A nanobody against a Spirochaetota IS200-like transposase domain

The surface this nanobody covers is formed by two helical stretches and nearby loops, where hydrophobic and charged side chains lie together. It belongs to a transposase IS200-like domain-containing protein from a Spirochaetota bacterium.

Target: MARKLRVQMPGLTYHITSRCIEWRKMLEEEYFKACFVEILRKAKEKYRFKLIAYCIMDNHIHLVVHTLEDGAPISRIVQYIKARFAEMYNKITGRTGPFWNERYKDSIIEFARDVFHYLLWLLWYLAYNPVRKNLCSDPTQYRYSSIRAYLDEKSDVGVSIDHHEYFMQLGDSFAQRVARFLRYDEAYRKRYSIAGWV

Starting nanobody: QVQLVESGGGLVQAGDSLRLSCAASGRTFDLIFMGWFRQAPGKERERVASIIVRTGRTDYADSVKGRFTISRDNAKRTLYLQMNTLKPEDTAVYYCAALSFDMNLYWGQGTQVTVSS

Here is the predicted structure of the unmutated complex.
Amino acid sequence: MARKLRVQMPGLTYHITSRCIEWRKMLEEEYFKACFVEILRKAKEKYRFKLIAYCIMDNHIHLVVHTLEDGAPISRIVQYIKARFAEMYNKITGRTGPFWNERYKDSIIEFARDVFHYLLWLLWYLAYNPVRKNLCSDPTQYRYSSIRAYLDEKSDVGVSIDHHEYFMQLGDSFAQRVARFLRYDEAYRKRYSIAGWV
Amino acid sequence: QVQLVESGGGLVQAGDSLRLSCAASGRTFDLIFMGWFRQAPGKERERVASIIVRTGRTDYADSVKGRFTISRDNAKRTLYLQMNTLKPEDTAVYYCAALSFDMNLYWGQGTQVTVSS
């Protein structure tokens, strides 16, 4: 059976996951995570798209990207980011093998049954990745994720984050949106038996 | 093209300090990072310290944390490595490196640092 083609349409929100070859912790050094963020920033300069969220783990990455009518397709955006990082890594380390395992995985948020709630849950899912891996106890303390951009207007996560329209719909002010967004944090923690981090 | 020229190496006693310099010239405005690497005889080259050019954020190998400080003078386009409390195991050729946005990695010729007991 032929392999299923990716859906590549403007105006969709993609949750992208890509892992290091053989699940190796090739992103463990903070230096490489910092360089990955610089590459994300350059991708936003090169292509038109919304960067909704990111989380950089030791052996894999998560991106949430919203494509635009006049922007690049998702595959071009992801290929640029992954290829530039892999090239950099190999030049610095002298390694010659692949950095990333196989093709990246994607899921389209708009195909979910309850898209609004799924998007807001997904943002907390990304934020709690480092907590589940015992890299921190408070998701807002992890330097290499973007959750702080949804909690603090003055946060610096190394690259501009575009708030998704469903987050914007949570309220007329940032304070209202944050207050309602935190209800999803509480719901996420209860579902997965995670203690409060405040 | 980016050209990197290291200076400041030499022979010192354990406990001494040295300051390495790396003068960068050419198209230096499109750099992602600069850093110091070292290679001792019979060992693989290792990263010592690095700085993200845009943000100034620094990172250090565990073996040099608290003893070495990387810094950059933006006006002079010069990268520094202040090495304090030097140990014999710090003996190596030290290389300056820079990575550009288009993924070209540039190296200097290296400067020898020798730390005697």
């Amino acid at each position: 059976m032929a392999r299923k083609l990716r859906v590549q349409m403007p105006g969709l929100t993609y949750h992208i996951t890509s892992r290091c070859i053989e699940w190796r912790k090739m992103l463990e050094e903070e230096y490489f995570k910092a360089c990955f963020v610089e590459i994300l920033r350059k991708a936003k300069e090169k292509y038109r798209f919304k960067l909704i969220a990111y989380c950089i783990m030791d052996n894999h990455i998560h991106l949430v990207v919203h494509t635009l009518e006049d922007g690049a397709p998702i595959s071009r955006i992801v290929q640029y980011i992954k290829a530039r990082f892999a090239e950099m890594y190999n030049k610095i380390t002298g390694r010659t093998g692949p950095f990333w395992n196989e093709r990246y995985k994607d899921s389209i948020i708009e195909f979910a049954r309850d898209v609004f709630h799924y998007l807001l849950w997904l943002l907390w899912y990304l934020a709690y990745n480092p907590v589940r891996k015992n890299l921190c106890s408070d998701p807002t303390q992890y330097r290499y994720s973007s959750i702080r951009a949804y909690l603090d207007e003055k946060s610096d996560v190394g690259v501009s984050i575009d708030h998704h329209e469903y987050f914007m719909q949570l309220g007329d002010s940032f304070a209202q949106r944050v207050a309602r967004f935190l209800r999803y944090d509480e719901a996420y923690r209860k579902r997965y038996s995670i203690a409060g981090w405040v | 093209q980016v050209q990197l020229v290291e200076s400041g190496g030499g022979l010192v006693q354990a406990g001494d300090s040295l300051r390495l310099s790396c003068a960068a010239s050419g198209r230096t405005f499109d750099l992602i990072f600069m850093g110091w690497f070292r290679q001792a005889p019979g060992k693989e080259r290792e990263r010592v310290a690095s700085i993200i050019v845009r943000t100034g954020r620094t990172d250090y190998a565990d073996s040099v944390k608290g003893r070495f400080t990387i810094s950059r003078d933006n006006a002079k386009r010069t990268l520094y490595l202040q090495m304090n409390t030097l140990k014999p195991e710090d003996t190596a050729v030290y290389y300056c490196a820079a990575l550009s946005f288009d993924m070209n990695l540039y190296w200097g010729q290296g400067t020898q640092v020798t730390v005697s007991s």

All structures and effects here are computed, with outcomes drawn from comparisons of predicted interfaces, and none is measured. Each mutant is made from and compared with the parent, the best design so far. Numbering is sequential along each chain, and the CDRs are the nanobody's binding loops.

1. What does Leu105Met do in CDR3? Result: The change is predicted to strengthen binding, and it is carried forward. Leucine rests against target Lys91, which methionine only grazes, so the local contacts do not explain the gain. Elsewhere, binder Ile32 reaches target Met88 and binder Ile52 reaches target Tyr31 and Cys35, suggesting that the nanobody settles differently.

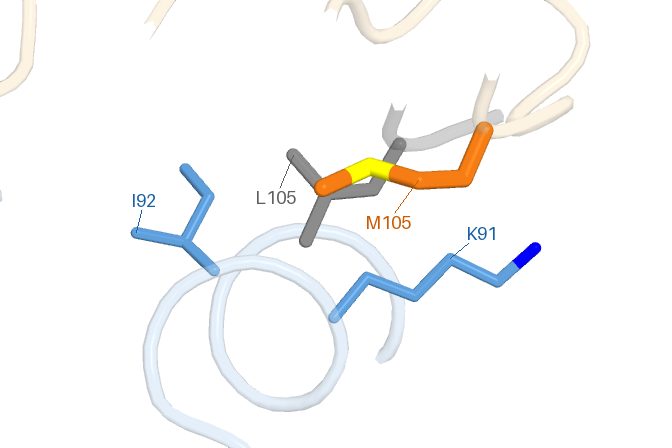
Leu105Met beside Lys91 and Ile92, with the old side chain gray, the new one orange and target residues blue. In every panel, a dashed line is a polar contact in that particular model; some don't hold up in repeat predictions, and the text doesn't count them.

2. How does Arg57Ile in CDR2 fare? Result: By the model, this mutant is more likely to bind, and it becomes the parent. Arginine forms a salt bridge with target Glu30 and a hydrogen bond with Tyr144, but lies near the like-charged Arg143. Isoleucine instead leans on target Ala34. Hydrophobic contact and relief from repulsion probably outweigh the lost polar bonds.

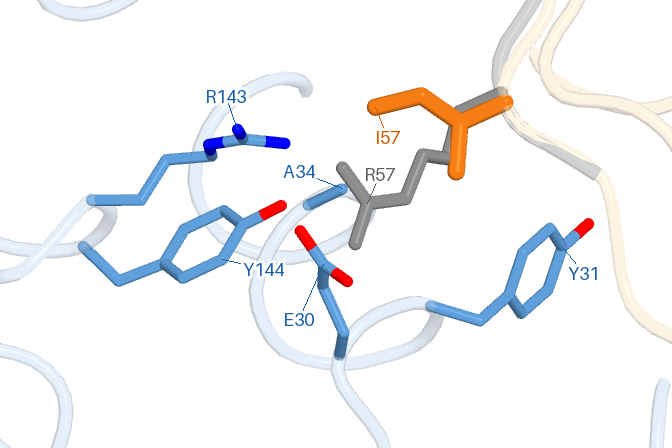
Arg57Ile with target Glu30, Tyr31, Ala34, Arg143 and Tyr144.

3. What happens with Asp30Trp in CDR1 and Ile52Phe in CDR2? Result: The pair is predicted to be highly damaging. In the parent, Asp30 makes a salt bridge with target Lys42, and Ile52 nestles against target Tyr31, Ala34, Cys35 and Glu38. The mutant cannot be placed reliably, so its contacts are unknown. Lost charge pairing, crowding or both could be responsible.

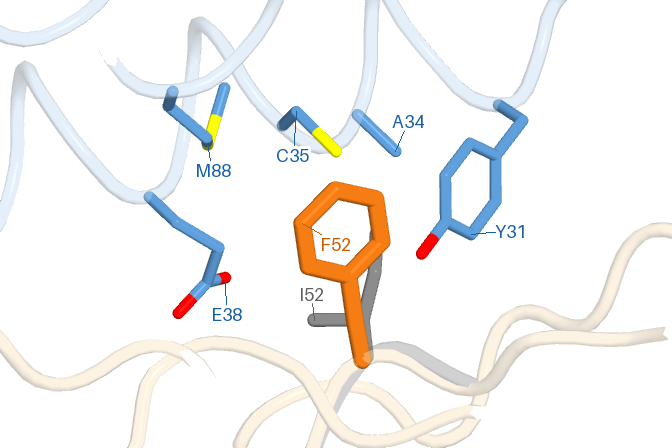
Ile52Phe laid onto the parent's pose, near target Tyr31, Ala34, Cys35, Glu38 and Met88.

4. What is the effect of Arg54Ala in CDR2? Result: It is predicted to weaken binding. Arginine lies along target Glu38 and Arg41, forming a salt bridge with Glu38 and a hydrogen bond to the Gly158 backbone. Alanine is too short for more than a faint touch. The arginine's bonds appear to be worth the cost of sitting near positive Arg41.

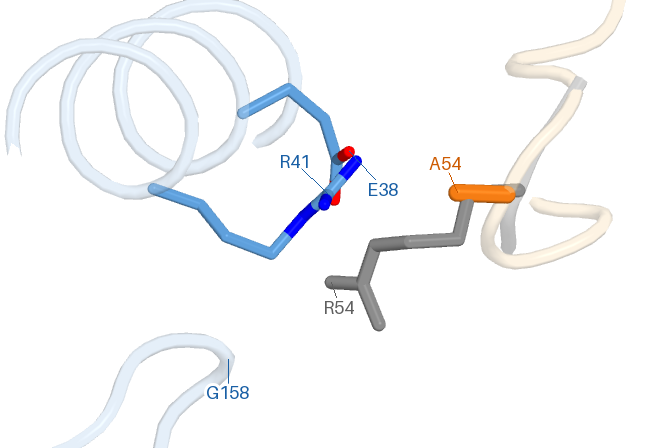
Arg54Ala with target Glu38, Arg41 and Gly158.

5. How does the model respond to Met103Trp in CDR3? Result: It makes this mutant far less likely to bind. Methionine fits against target Arg84, Glu87 and Met88, while its backbone hydrogen-bonds to Lys91. Tryptophan reaches target Ile39 but gives up Met88 and that bond. Binder Asp30 also loses its salt bridge, so the bulky ring may displace the wider interface.

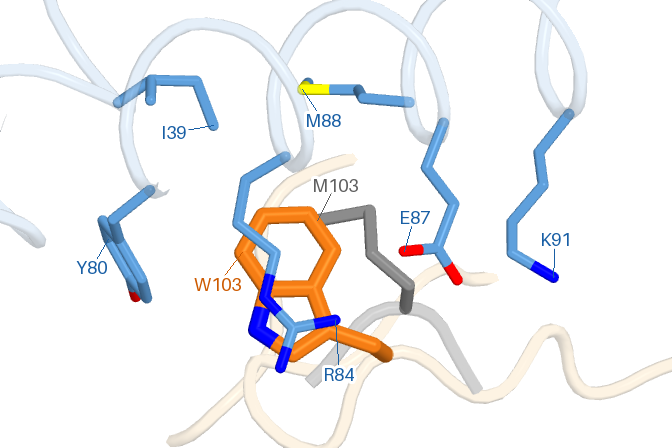
Met103Trp with target Ile39, Tyr80, Arg84, Glu87, Met88 and Lys91.

6. What follows from Ile32Thr in CDR1 with Ile52Thr in CDR2? Result: Together they are predicted to weaken binding greatly. Binder position 32 keeps target Met88 but loses Glu38, and position 52 keeps target Tyr31 but loses Ala34, Cys35 and Glu38. Smaller, more polar threonines probably leave this helix poorly covered, though their separate effects are unknown.

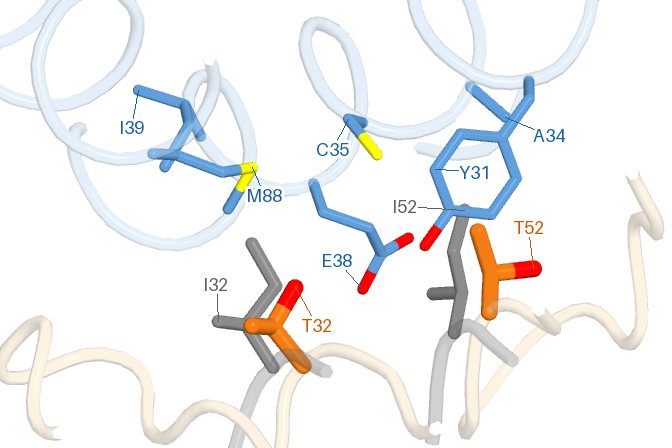
Ile32Thr and Ile52Thr with target Tyr31, Ala34, Cys35, Glu38, Ile39 and Met88.

7. What does Met103His do in CDR3? Result: The prediction is that it is severely damaging. Histidine adds hydrogen bonds to target Arg84 and Glu87 and keeps the backbone bond to Lys91, but loses methionine's contact with Met88. Binder Ile32 also slips off target Glu38. The new polar bonds seem a poor substitute for methionine's hydrophobic fit.

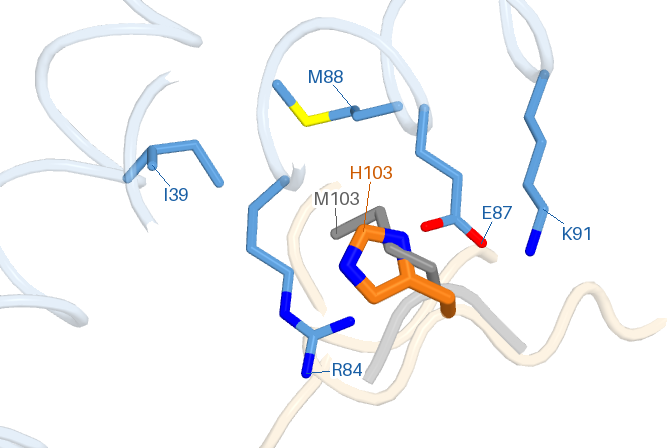
Met103His with target Ile39, Arg84, Glu87, Met88 and Lys91.

8. How does Ile32Phe in CDR1 fare? Result: This change is predicted to be advantageous and passes into the parent. Phenylalanine keeps isoleucine's contacts with target Glu38 and Met88 and extends to Cys35 and Ile39. The larger ring probably fills hydrophobic space between the helices that isoleucine leaves open.

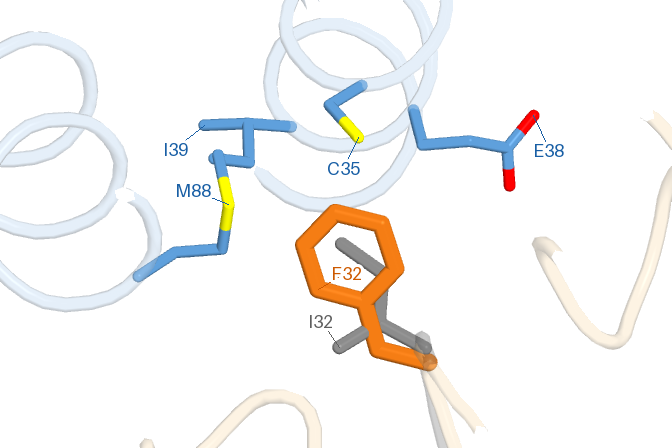
Ile32Phe with target Cys35, Glu38, Ile39 and Met88.

9. What happens with Thr58Tyr in CDR2? Result: It is predicted to be tolerated, with no clear gain, so the parent stays. Both threonine and tyrosine only skim target Tyr31. This position seems too peripheral for a larger side chain to matter.

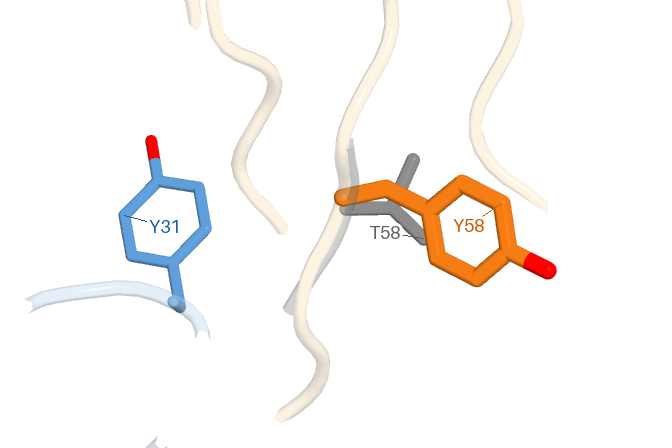
Thr58Tyr beside target Tyr31.

10. What is the effect of Ile52Tyr in CDR2? Result: Predicted binding is much weaker. Tyrosine retains target Tyr31, Cys35 and Glu38 and adds a hydrogen bond to Glu38, but loses Ala34. Binder Ile57 also leaves Ala34, and the salt bridge from binder Asp102 to target Arg84 disappears. A ring may be too large for the space isoleucine occupies, which would also fit the earlier mutant carrying phenylalanine here.

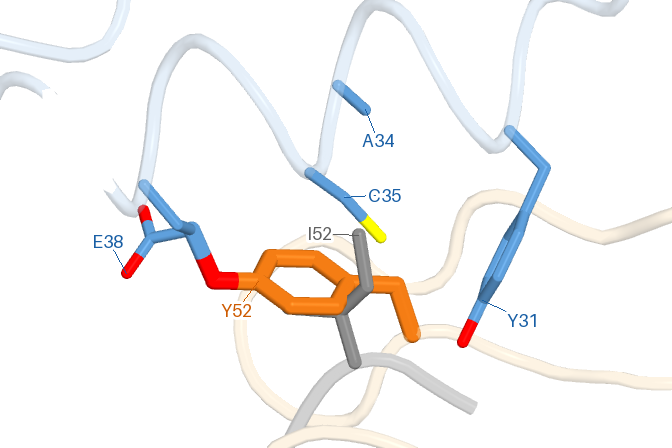
Ile52Tyr with target Tyr31, Ala34, Cys35 and Glu38.

11. What follows from Phe33Tyr in CDR1 with Ile51Val in CDR2? Result: The mutant is about as likely to bind as the parent, by the model, and is not kept. Either ring at binder position 33 rests on target Ile92, and either side chain at 51 hardly reaches target Tyr31. These conservative changes leave the contacts essentially intact.

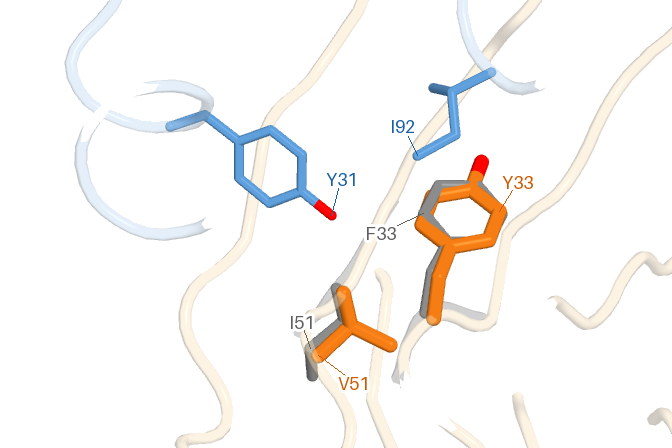
Phe33Tyr and Ile51Val with target Tyr31 and Ile92.

12. How does Met103Tyr in CDR3 fare? Result: It is predicted to be damaging. Tyrosine preserves methionine's contacts with target Arg84, Glu87, Met88 and Lys91, yet binder Phe101 loses target Glu38 and binder Asp102 loses its salt bridge with Arg84. A rigid ring seems to disturb its loop neighbors. Keeping Met88 may be why it costs less than tryptophan or histidine.

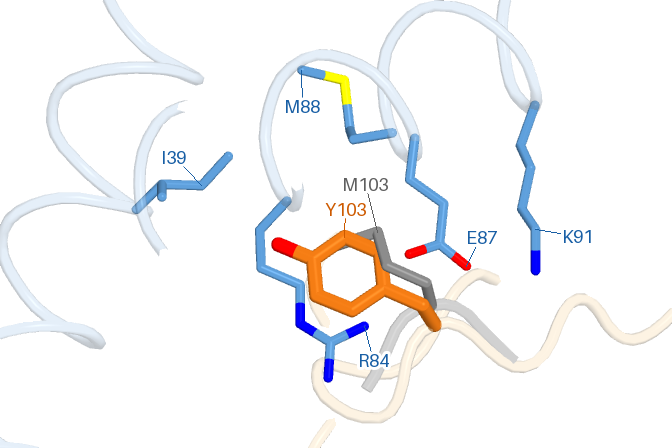
Met103Tyr with target Ile39, Arg84, Glu87, Met88 and Lys91.

13. What happens with Arg54Lys in CDR2 and Leu99Ile in CDR3? Result: The model finds this mutant much less likely to bind. Lysine stays near the like-charged target Arg41 without making arginine's salt bridge to Glu38. Isoleucine keeps target Ile92 but loses Met88, and binder Phe32 withdraws from target Ile39. Charge and size are conserved, so side-chain shape probably matters, but either change could bear the blame.

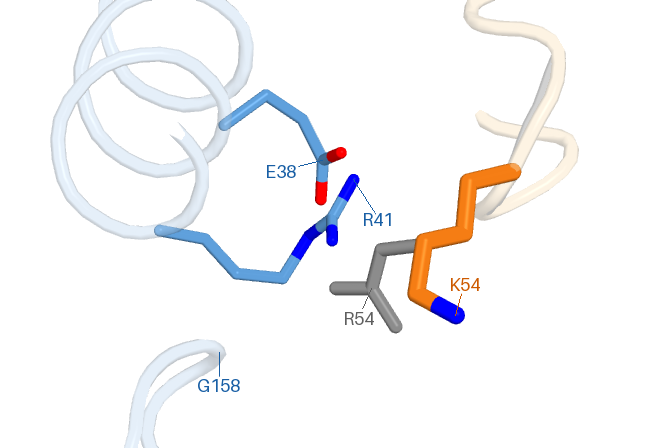
Arg54Lys with target Glu38, Arg41 and Gly158.

14. What does Phe101Tyr do in CDR3? Result: Predicted binding is essentially unchanged, and the parent is retained. Phenylalanine lies against target Glu38 and Lys42. Tyrosine keeps Lys42 and forms hydrogen bonds with Glu38 and Arg41. Such bonds may gain little because these charged groups can also bond with water.

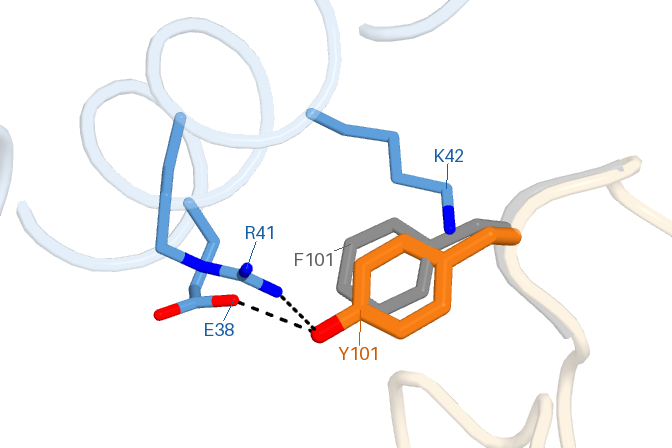
Phe101Tyr with target Glu38, Arg41 and Lys42.

15. What follows from Asp30Leu in CDR1 with Leu99Lys in CDR3? Result: A large weakening of binding is predicted. The changes remove the salt-bridge partner of target Lys42 and put a charge where leucine meets the hydrophobic target residues Met88 and Ile92. No dependable arrangement of the complex emerges. Both changes are plausible causes, and neither is tested alone.

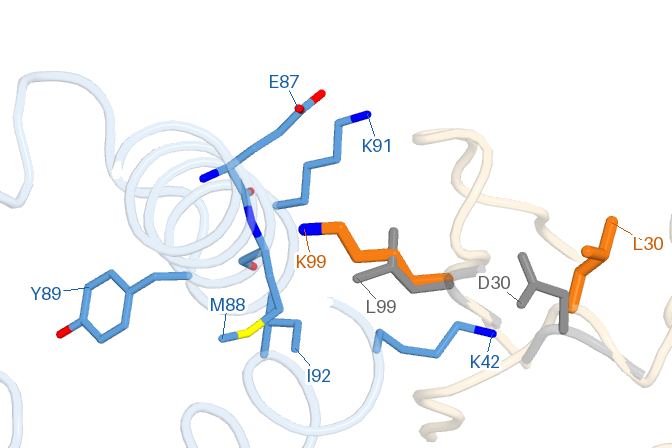
Asp30Leu and Leu99Lys laid onto the parent's pose, near target Lys42, Glu87, Met88, Tyr89, Lys91 and Ile92.

16. What is the effect of Phe33Ile in CDR1 with Ser100Asp in CDR3? Result: The pair is predicted to strengthen binding, and both changes are kept. Isoleucine holds phenylalanine's contact with target Ile92 and adds Met88, while binder Ile57 gains target Tyr31. Neither serine nor aspartate at 100 contacts the target consistently. Better hydrophobic fit at 33 is plausible, but an indirect contribution from aspartate cannot be excluded.

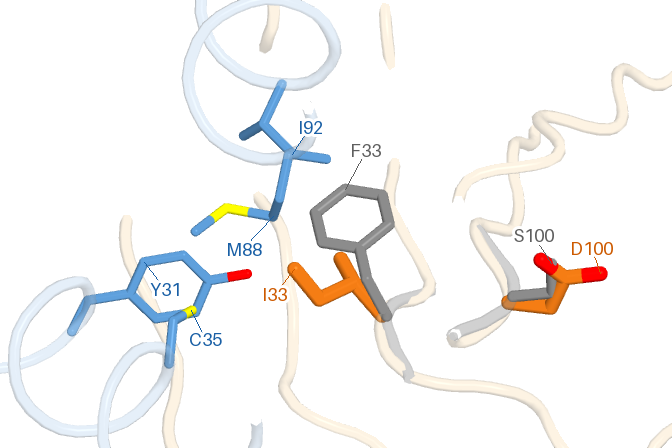
Phe33Ile and Ser100Asp with target Tyr31, Cys35, Met88 and Ile92.

This last mutant is the best design overall, carrying Ile32Phe, Phe33Ile, Arg57Ile, Ser100Asp and Leu105Met. By the model, it is far more likely to bind than the starting nanobody, and its interface is predicted with confidence.

Final nanobody: QVQLVESGGGLVQAGDSLRLSCAASGRTFDLFIMGWFRQAPGKERERVASIIVRTGITDYADSVKGRFTISRDNAKRTLYLQMNTLKPEDTAVYYCAALDFDMNMYWGQGTQVTVSS

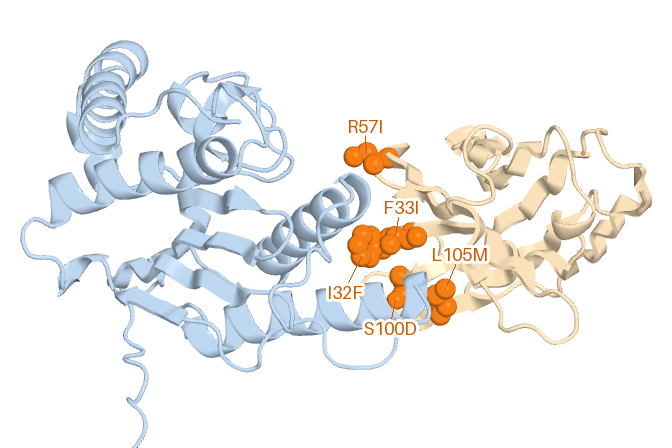
The final complex, with the target pale blue, the binder pale orange and side chains that differ from the start as orange spheres.

What does this target want from a binder? The predictions favor well-fitted hydrophobic cover across both helices. Binder position 32 suits a phenylalanine spanning target Cys35, Ile39 and Met88, while Ile33 and Leu99 cover target Met88 and Ile92. Around target Tyr31 and Ala34, isoleucine is favored at binder positions 52 and 57. At 103, flexible methionine does better than every ring tried.

Around this core, the favored design keeps salt bridges from binder Arg54 to target Glu38, binder Asp30 to target Lys42 and binder Asp102 to target Arg84. Only Arg54 among these is tested on its own. Binder positions 58 and 101 accept tyrosine without gain.

The predictions argue against rings at binder positions 52 and 103, shortening Arg54, and an arginine at 57 near target Arg143. With less certainty, since the changes come in pairs, they also disfavor replacing Asp30 or Leu99 and putting threonines at 32 and 52. Extra hydrogen bonds are not predicted to make up for lost hydrophobic fit.